User: The target is a pentatricopeptide repeat protein from Thalictrum thalictroides: MLGRSMKPDVVTYNSLIHGLCRFGRQKEALSLFEKMLSQNIKPNVTTCNILVDFLSKQGRMKDAFQIVEMMSHTGLKPDVVTYNSLIHGLCVLDQWNEAKKILVKIHGLCMTINGS

The starting design is a 67-residue minibinder: SKEIESKVLIIKIIIKVITYIIEKIKFKEYLIKKFEKTKEKFKKAKTPESLEKVIKELFEVLEEMIQ

This is the structural model for those sequences.
């Protein structure tokens, strides 16, 4: 055994999780995410975006929205990548009214920034 | 500008959603023509005001498609 151990950081976990998702090893990706949490390595926006995209492409929209809820509770802000993944998943499931609701929200936030 | 970039991004996302719906459902010719005409307006839109008009027209098309 090595005389020294190194704890993987968030970038390492994100790369591994993303790679597992790309190669279709979905259970391993989720197990690695759970391991990340158990080792007190805090997910960041990139972690969450990888998971939201993966879950959305699997049609697991309830789980994808739970990740977004977790972002809110941990001070992470969903970005355009987050919302685009959700919209795509909803469109694949023919849930176009739900996709429109997200589009309306994004448009409203854009108008607030520009100052009416 | 950041305002223009935000509006362009929103337009591209709405266009993607409408295109996806059109691939799955057959619609009346006037609605498809309205969508195509709005996409041509987007190509010429250079101000926040013209981009906002495109956004509103795309939402009108989307609303009619999902009724």
């Amino acid at each position: 055994m090595l005389g020294r151990s190194m704890k993987p950081d968030v970038v390492t976990y994100n790369s591994l999780i993303h790679g597992l998702c790309r190669f279709g090893r979905q259970k391993e990706a989720l197990s690695l995410f759970e391991k990340m949490l158990s080792q007190n390595i805090k997910p960041n926006v990139t972690t969450c975006n990888i998971l939201v995209d993966f879950l959305s492409k699997q049609g697991r929209m309830k789980d994808a929205f739970q990740i977004v809820e977790m972002m809110s509770h941990t001070g992470l802000k969903p970005d355009v990548v987050t919302y685009n993944s959700l919209i795509h998943g909803l469109c694949v499931l023919d849930q176009w009214n739900e996709a429109k609701k997200i589009l309306v929200k994004i448009h409203g936030l854009c108008m607030t920034i520009n100052g009416s | 500008s950041k305002e223009i970039e935000s509006k362009v991004l929103i337009i591209k996302i709405i266009i993607k959603v409408i295109t996806y719906i059109i691939e799955k459902i057959k619609f009346k010719e006037y609605l498809i023509k309205k969508f195509e005409k709005t996409k041509e307006k987007f190509k010429k839109a250079k101000t926040p005001e013209s981009l906002e008009k495109v956004i509103k027209e795309l939402f009108e098309v989307l609303e009619e498609m999902i009724q």

Where do they meet?

Expert: The binder's first and third helices lie against a mostly helical surface spanning target residues 80 to 116, so every lower-numbered residue we discuss is the binder's. The site has nonpolar side chains such as Ile87, Trp96 and Leu103, alongside His107 and the charged Asp94 and Lys100. All structures and outcomes here are computed, and none is confirmed by experiment.

User: The binder's Ile25, in a loop, rests on the target's Trp96, and Ile55, in helix 3, on His107. Does the I25T/I55L mutant retain less affinity than the starting design?

Expert: No, its predicted affinity is about the same, so the start remains our working design. Both new side chains only graze their partners, which suggests that neither close contact is essential.

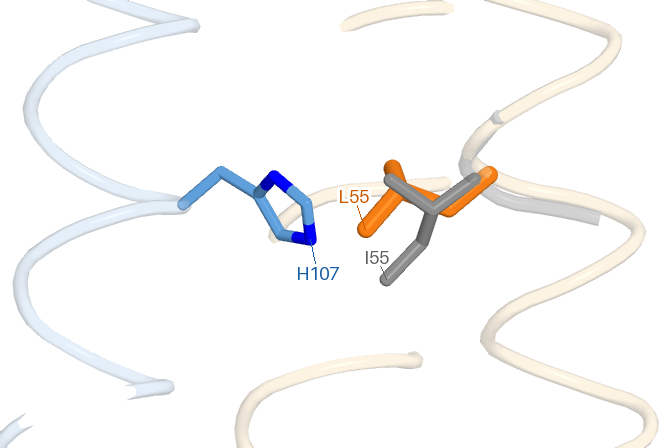
I55L beside the target's His107, with the old side chain gray, the new one orange and target residues blue. In every panel, a dashed line is a polar contact in that particular model; the text goes by what most predictions agree on, which may be fewer bonds.

User: In helix 1, Glu3 touches the target's Asn114 and Lys24 forms a salt bridge with Asp94. My colleague thinks E3R/K24E binds more poorly. Is that true?

Expert: Yes, predicted binding is far weaker, and the model cannot place the mutant with confidence. Glu24 may be repelled by Asp94, though two charges are reversed at once.

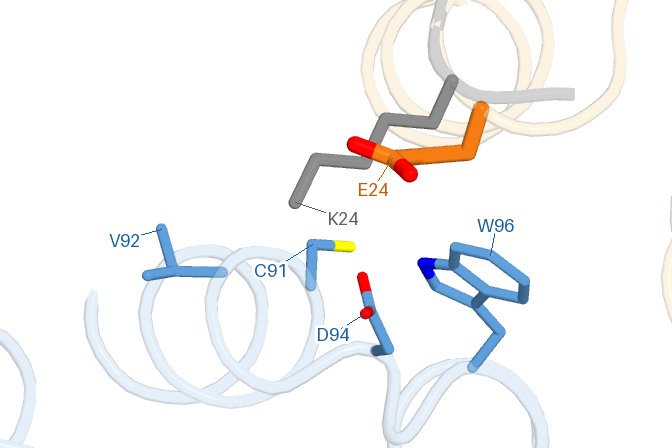
K24E with the target's Cys91, Val92, Asp94 and Trp96.

User: I14R/K24S/F59L changes that lysine too, plus Ile14, which touches the target's Leu103, and Phe59, which covers Leu103, Val104 and His107. Should I order it?

Expert: The prediction argues against it: binding drops sharply, with no reliable pose. A charge beside nonpolar Leu103, a missing salt bridge and a smaller side chain at 59 could each contribute.

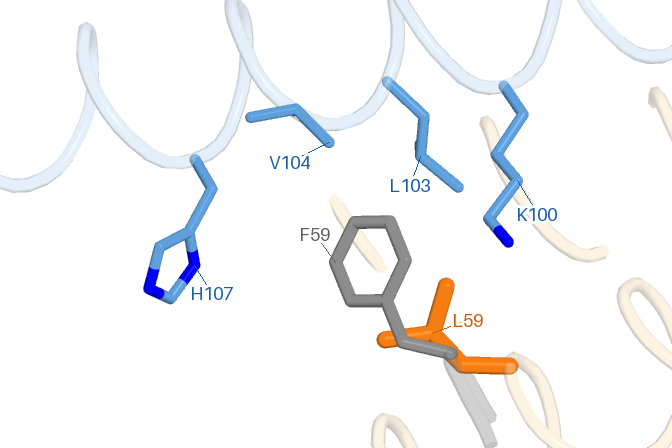
F59L with the target's Lys100, Leu103, Val104 and His107.

User: Characterise Y20F/I25L/I66R. Tyr20 lies against the target's Cys91, Ile25 against Trp96, and Ile66 against Trp96, Asn97 and Lys100.

Expert: Greatly impaired binding is predicted, and the arrangement is uncertain. Arg66 would bring positive charge near Lys100, a plausible cost that cannot be separated from the two milder mutations.

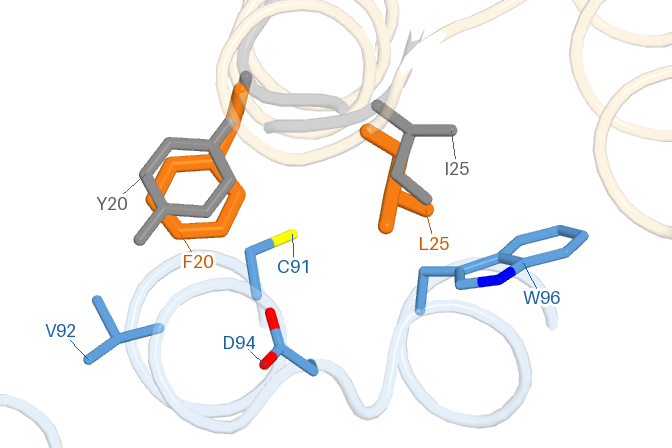
Y20F and I25L with the target's Cys91, Val92, Asp94 and Trp96.

User: Along helix 1, Ile10 meets the target's Ile106, His107 and Cys110, Ile13 meets Ile87 and Leu103, and Ile21 meets Trp96. Does binding get worse or better with I10K/I13G/I21L?

Expert: Much worse, by the prediction, and no trustworthy complex emerges. Lysine brings charge to a largely nonpolar patch, while glycine removes a side chain and tends to loosen helices. Either might be responsible.

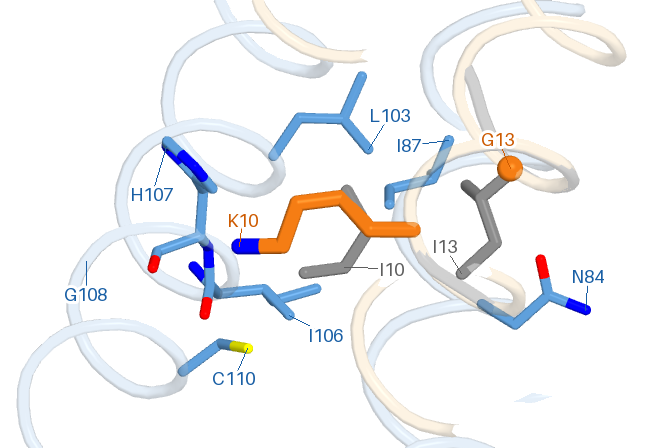
I10K and I13G, laid onto the earlier design's pose, near the target's Ile87, Leu103, Ile106, His107 and Cys110.

User: Glu3 touches the target's Asn114, Glu52 hydrogen-bonds to His107, and Glu63 makes a salt bridge with Lys100. Does E3D/E52D/E63F retain less affinity than the working design?

Expert: Yes, far less is predicted, with no settled pose. Phenylalanine cannot form a salt bridge, and the shorter Asp52 may not reach His107, but their shares are unknown.

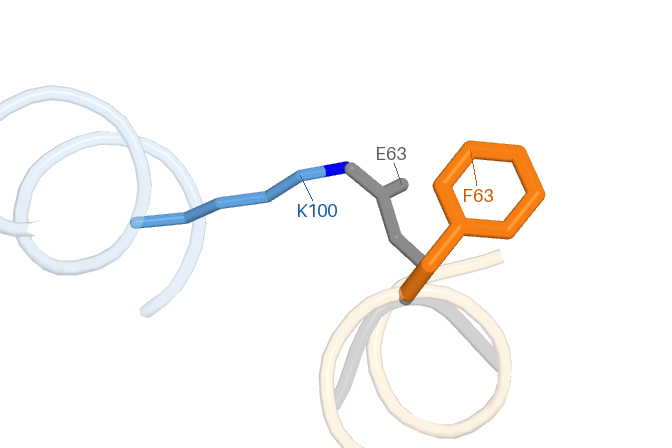
E63F beside the target's Lys100.

User: F59Y adds a hydroxyl to the ring that lies on the target's Leu103, Val104 and His107. Is my colleague correct to expect poorer binding?

Expert: Yes, modelled binding falls steeply and the placement becomes uncertain. This single mutation suggests a snug, nonpolar site where a hydroxyl lacks either room or a hydrogen-bond partner.

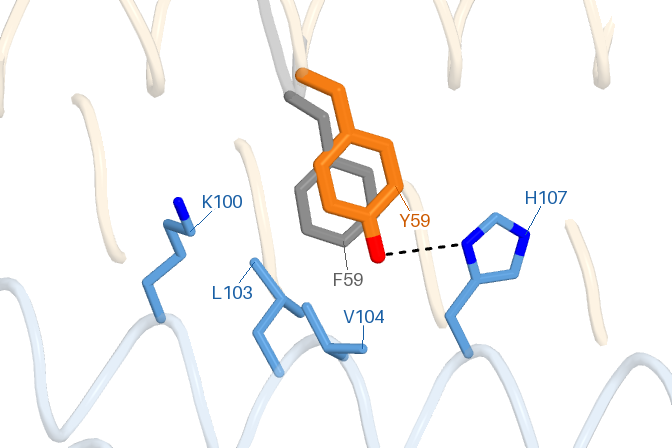
F59Y with the target's Lys100, Leu103, Val104 and His107.

User: I'm considering ordering K7Q/I10H. Lys7 only brushes the target's Asn114, while Ile10 contacts Ile106, His107 and Cys110. Better or worse?

Expert: Worse; predicted binding drops, and the model offers no dependable pose. A polar ring at position 10 may suit that patch poorly, although Gln7 could also contribute.

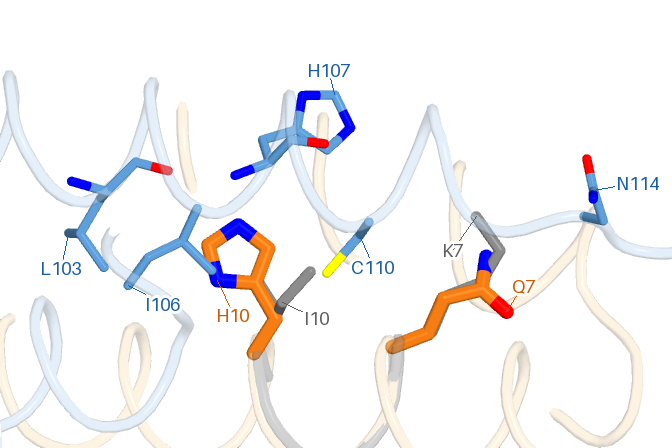
I10H and K7Q with the target's Leu103, Ile106, His107, Cys110 and Asn114.

User: Characterise K24R/E52P/E63S, which replaces the polar partners of the target's Asp94, His107 and Lys100, respectively.

Expert: Computed binding is severely impaired, and the binder's position is unresolved. Arginine keeps the positive charge, but proline may distort helix 3, and serine gives up the charge pairing with Lys100. No one mutation can be blamed.

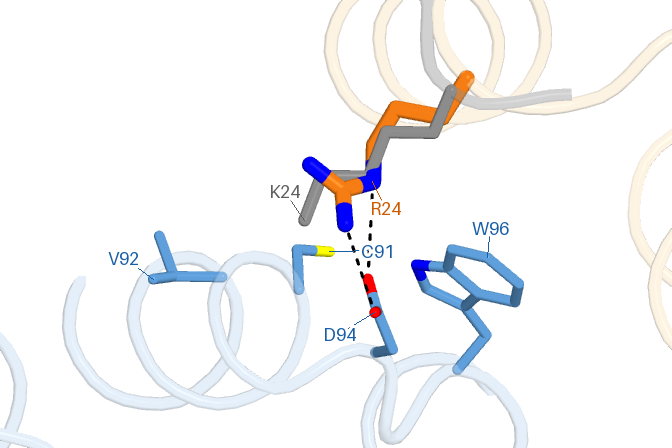
K24R with the target's Cys91, Val92, Asp94 and Trp96.

User: Ile10 sits against the target's Ile106, His107 and Cys110, and Ile66 against Trp96, Asn97 and Lys100. Is binding worse or better with I10L/I66L?

Expert: Far better in the prediction, and this becomes the working design. Leu10 keeps Ile106 and His107 but leaves Cys110, while Leu66 keeps the same partners. The binder's Val17 gains Leu103, and Glu63 loses its salt bridge. These contacts hardly explain so large a gain. Leucine favors helices more than isoleucine does and may fit better, but the credit belongs to the pair.

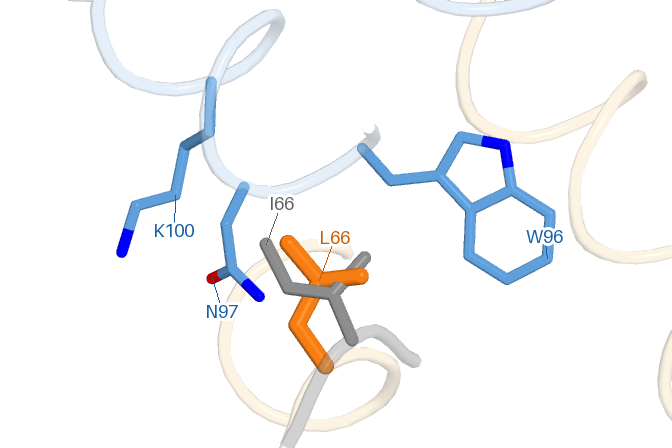
I66L with the target's Trp96, Asn97 and Lys100.

User: Ile13 now touches the target's Asn84, Ile87 and Leu103, and Tyr20 rests on Cys91 and hydrogen-bonds to His88. Does I13M/Y20N retain less affinity?

Expert: Yes, much less is predicted, with no convincing pose. Methionine changes the shape of a nonpolar contact and asparagine is a poor helix former, but this mutant cannot tell their effects apart.

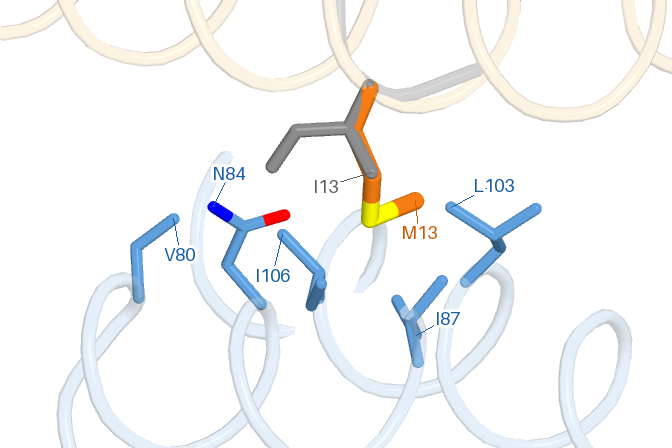
I13M, laid onto the earlier design's pose, with the target's Val80, Asn84, Ile87, Leu103 and Ile106.

User: Take I13M alone, replacing the same contacts with Asn84, Ile87 and Leu103. My colleague expects poorer binding. Do you agree?

Expert: No, it is predicted to bind more strongly and is carried forward. Met13 keeps those partners and adds the target's Val80 and Ile106, so its long, flexible chain probably fills the space better. That points to Y20N, alone or in combination, as the previous mutant's problem.

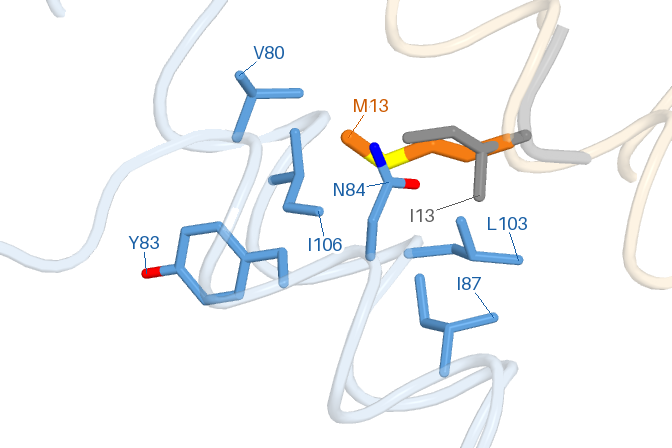
I13M with the target's Val80, Tyr83, Asn84, Ile87, Leu103 and Ile106.

User: Leu9 contacts the target's Val80, while Lys16 and Glu63 now only skim Asn84 and Lys100, respectively. Is L9A/K16M/E63D worth ordering?

Expert: Predicted binding improves, and all three mutations join the working design. Ala9 still touches Val80, Met16 lies against Ile87, and Asp63 forms a salt bridge with Lys100. The binder's Tyr20 also settles against His88. The added nonpolar contact and restored charge pair may both help, though neither is isolated.

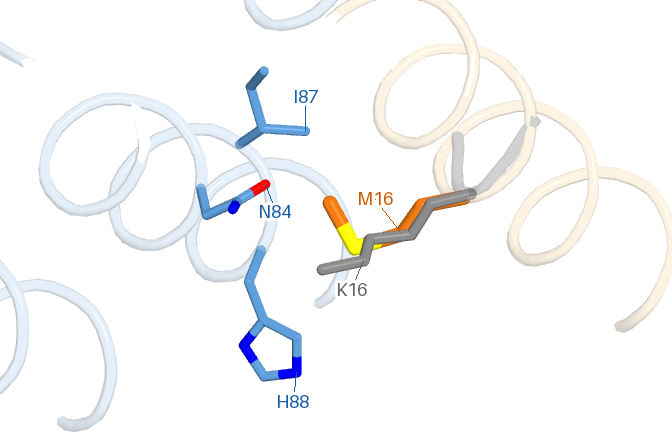
K16M with the target's Asn84, Ile87 and His88.

User: Characterise L62F, in helix 3, where the leucine rests against the target's Lys100.

Expert: Impaired binding is predicted, so Leu62 stays. Phe62 reaches Leu103 as well as Lys100, and the binder's Met13 and Val17 pick up Leu103 and Ala99, respectively, while Leu66 loses Asn97. The bulkier ring may shift its neighbors unfavorably; extra contacts need not mean a better fit.

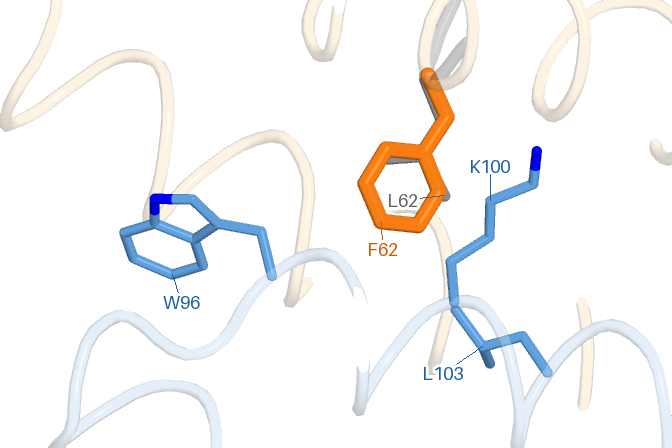
L62F with the target's Trp96, Lys100 and Leu103.

User: Lys7 grazes the target's Asn114, Ile14 touches Leu103, and Pro48, in helix 3, has no steady partner. Does K7N/I14L/P48V make binding worse or better?

Expert: Most likely neither, according to the model, so the working design stands. Leu14 keeps Leu103, which Met13 also picks up. Asn7 only brushes Cys110 and Asn114, and Val48 brushes Asn114. A similar nonpolar side chain and two peripheral changes apparently disturb little.

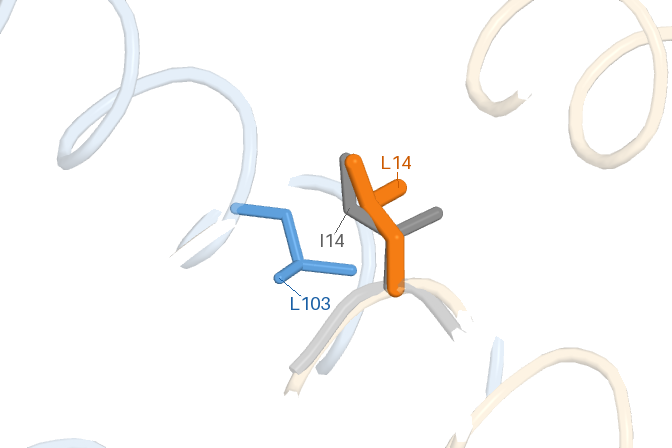
I14L beside the target's Leu103.

User: Glu3 lies against the target's Asn114. Does E3A retain less affinity?

Expert: No, predicted affinity is comparable, and the mutation is not adopted. Ala3 still touches Asn114, and the binder's Ser6 gains a hydrogen bond to it. The glutamate's charge seems dispensable at this edge.

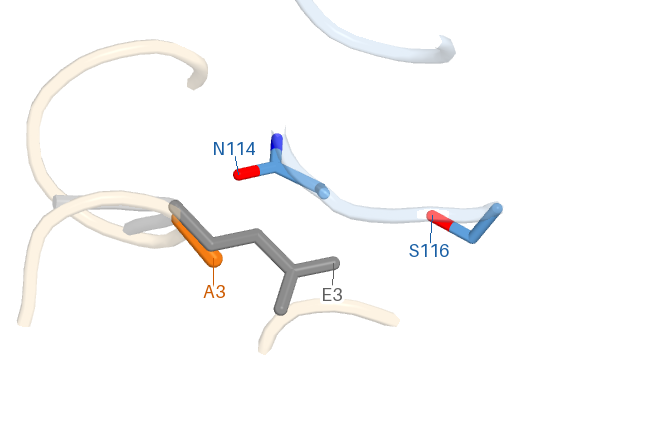
E3A with the target's Asn114 and Ser116.

User: Ser6 skims the target's Cys110, Glu52 touches and hydrogen-bonds to His107, and Leu66 meets Trp96, Asn97 and Lys100. My colleague thinks S6A/E52Y/L66F binds more poorly. Your opinion?

Expert: The prediction agrees: binding weakens. Ala6 lightly touches Cys110 and Ile113, Tyr52 trades His107 for Met111, and Phe66 keeps the same partners. The lost hydrogen bond or the added bulk at 66 could be the cost.

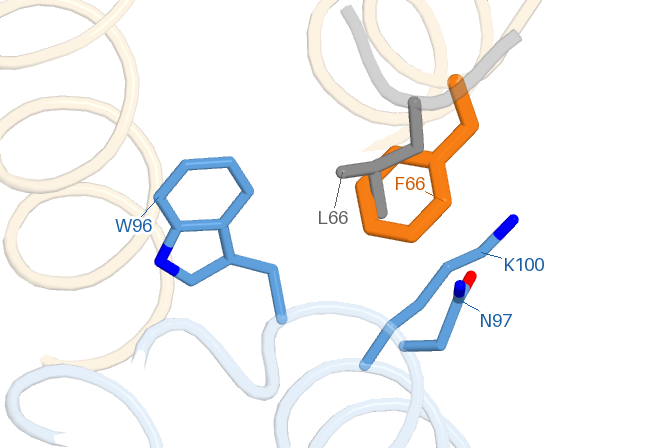
L66F with the target's Trp96, Asn97 and Lys100.

User: Tyr20 hydrogen-bonds to the target's His88 and lies against His88, Cys91 and Val92. If I order Y20S, should I expect better or worse binding?

Expert: Neither; predicted binding is about the same, so Tyr20 stays. Ser20 keeps Cys91 and hydrogen-bonds to Trp96, while the binder's Val17 gains Trp96 and Ala99, perhaps compensating. The ring appears dispensable here, so its loss alone may not explain the earlier Y20N result.

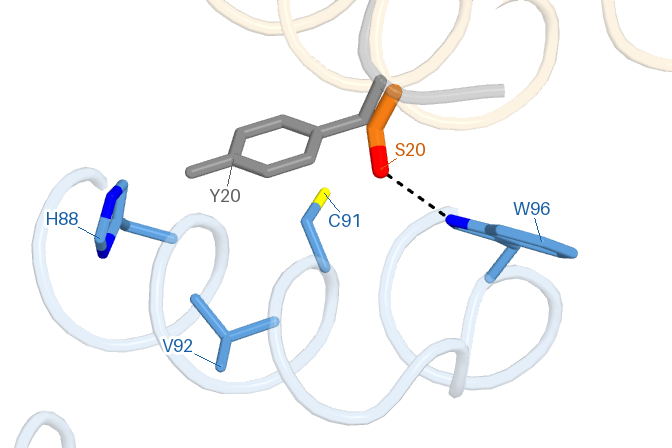
Y20S with the target's His88, Cys91, Val92 and Trp96.

User: Which design is best overall?

Expert: The one carrying L9A/I10L/I13M/K16M/E63D/I66L, which has a confidently modelled interface and far better predicted binding than the start: SKEIESKVALIKMIIMVITYIIEKIKFKEYLIKKFEKTKEKFKKAKTPESLEKVIKELFEVLDEMLQ

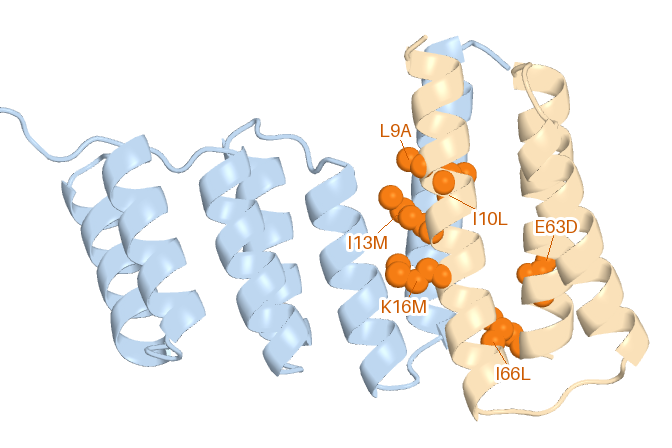
The whole final complex, with the target pale blue, the binder pale orange and side chains that differ from the start as orange spheres.

User: What does this target want from a binder?

Expert: The predictions favor a nonpolar face spanning two helices. On helix 1, that means leucine at 10 against the target's Leu103, Ile106 and His107, methionines at 13 and 16 around Ile87, and aliphatic side chains at 14, 17 and 21 toward Leu103, Cys91 and Trp96. On helix 3, they favor phenylalanine at 59 over Leu103, Val104 and His107, with leucines at 62 and 66 beside Lys100. Around this core, Lys24 pairs with the target's Asp94, Glu52 with His107 and Asp63 with Lys100, though none is tested alone. Positions 3, 7, 25, 48 and 55 tolerate some substitutions, and 20 accepts serine.

The clearest things to avoid are tyrosine at 59 and phenylalanine at 62. On weaker evidence from combined mutations, the predictions also disfavor polar or charged residues at 10, 14 and 66, asparagine at 20, a negative charge facing Asp94, and glycine or proline at contact positions within the helices.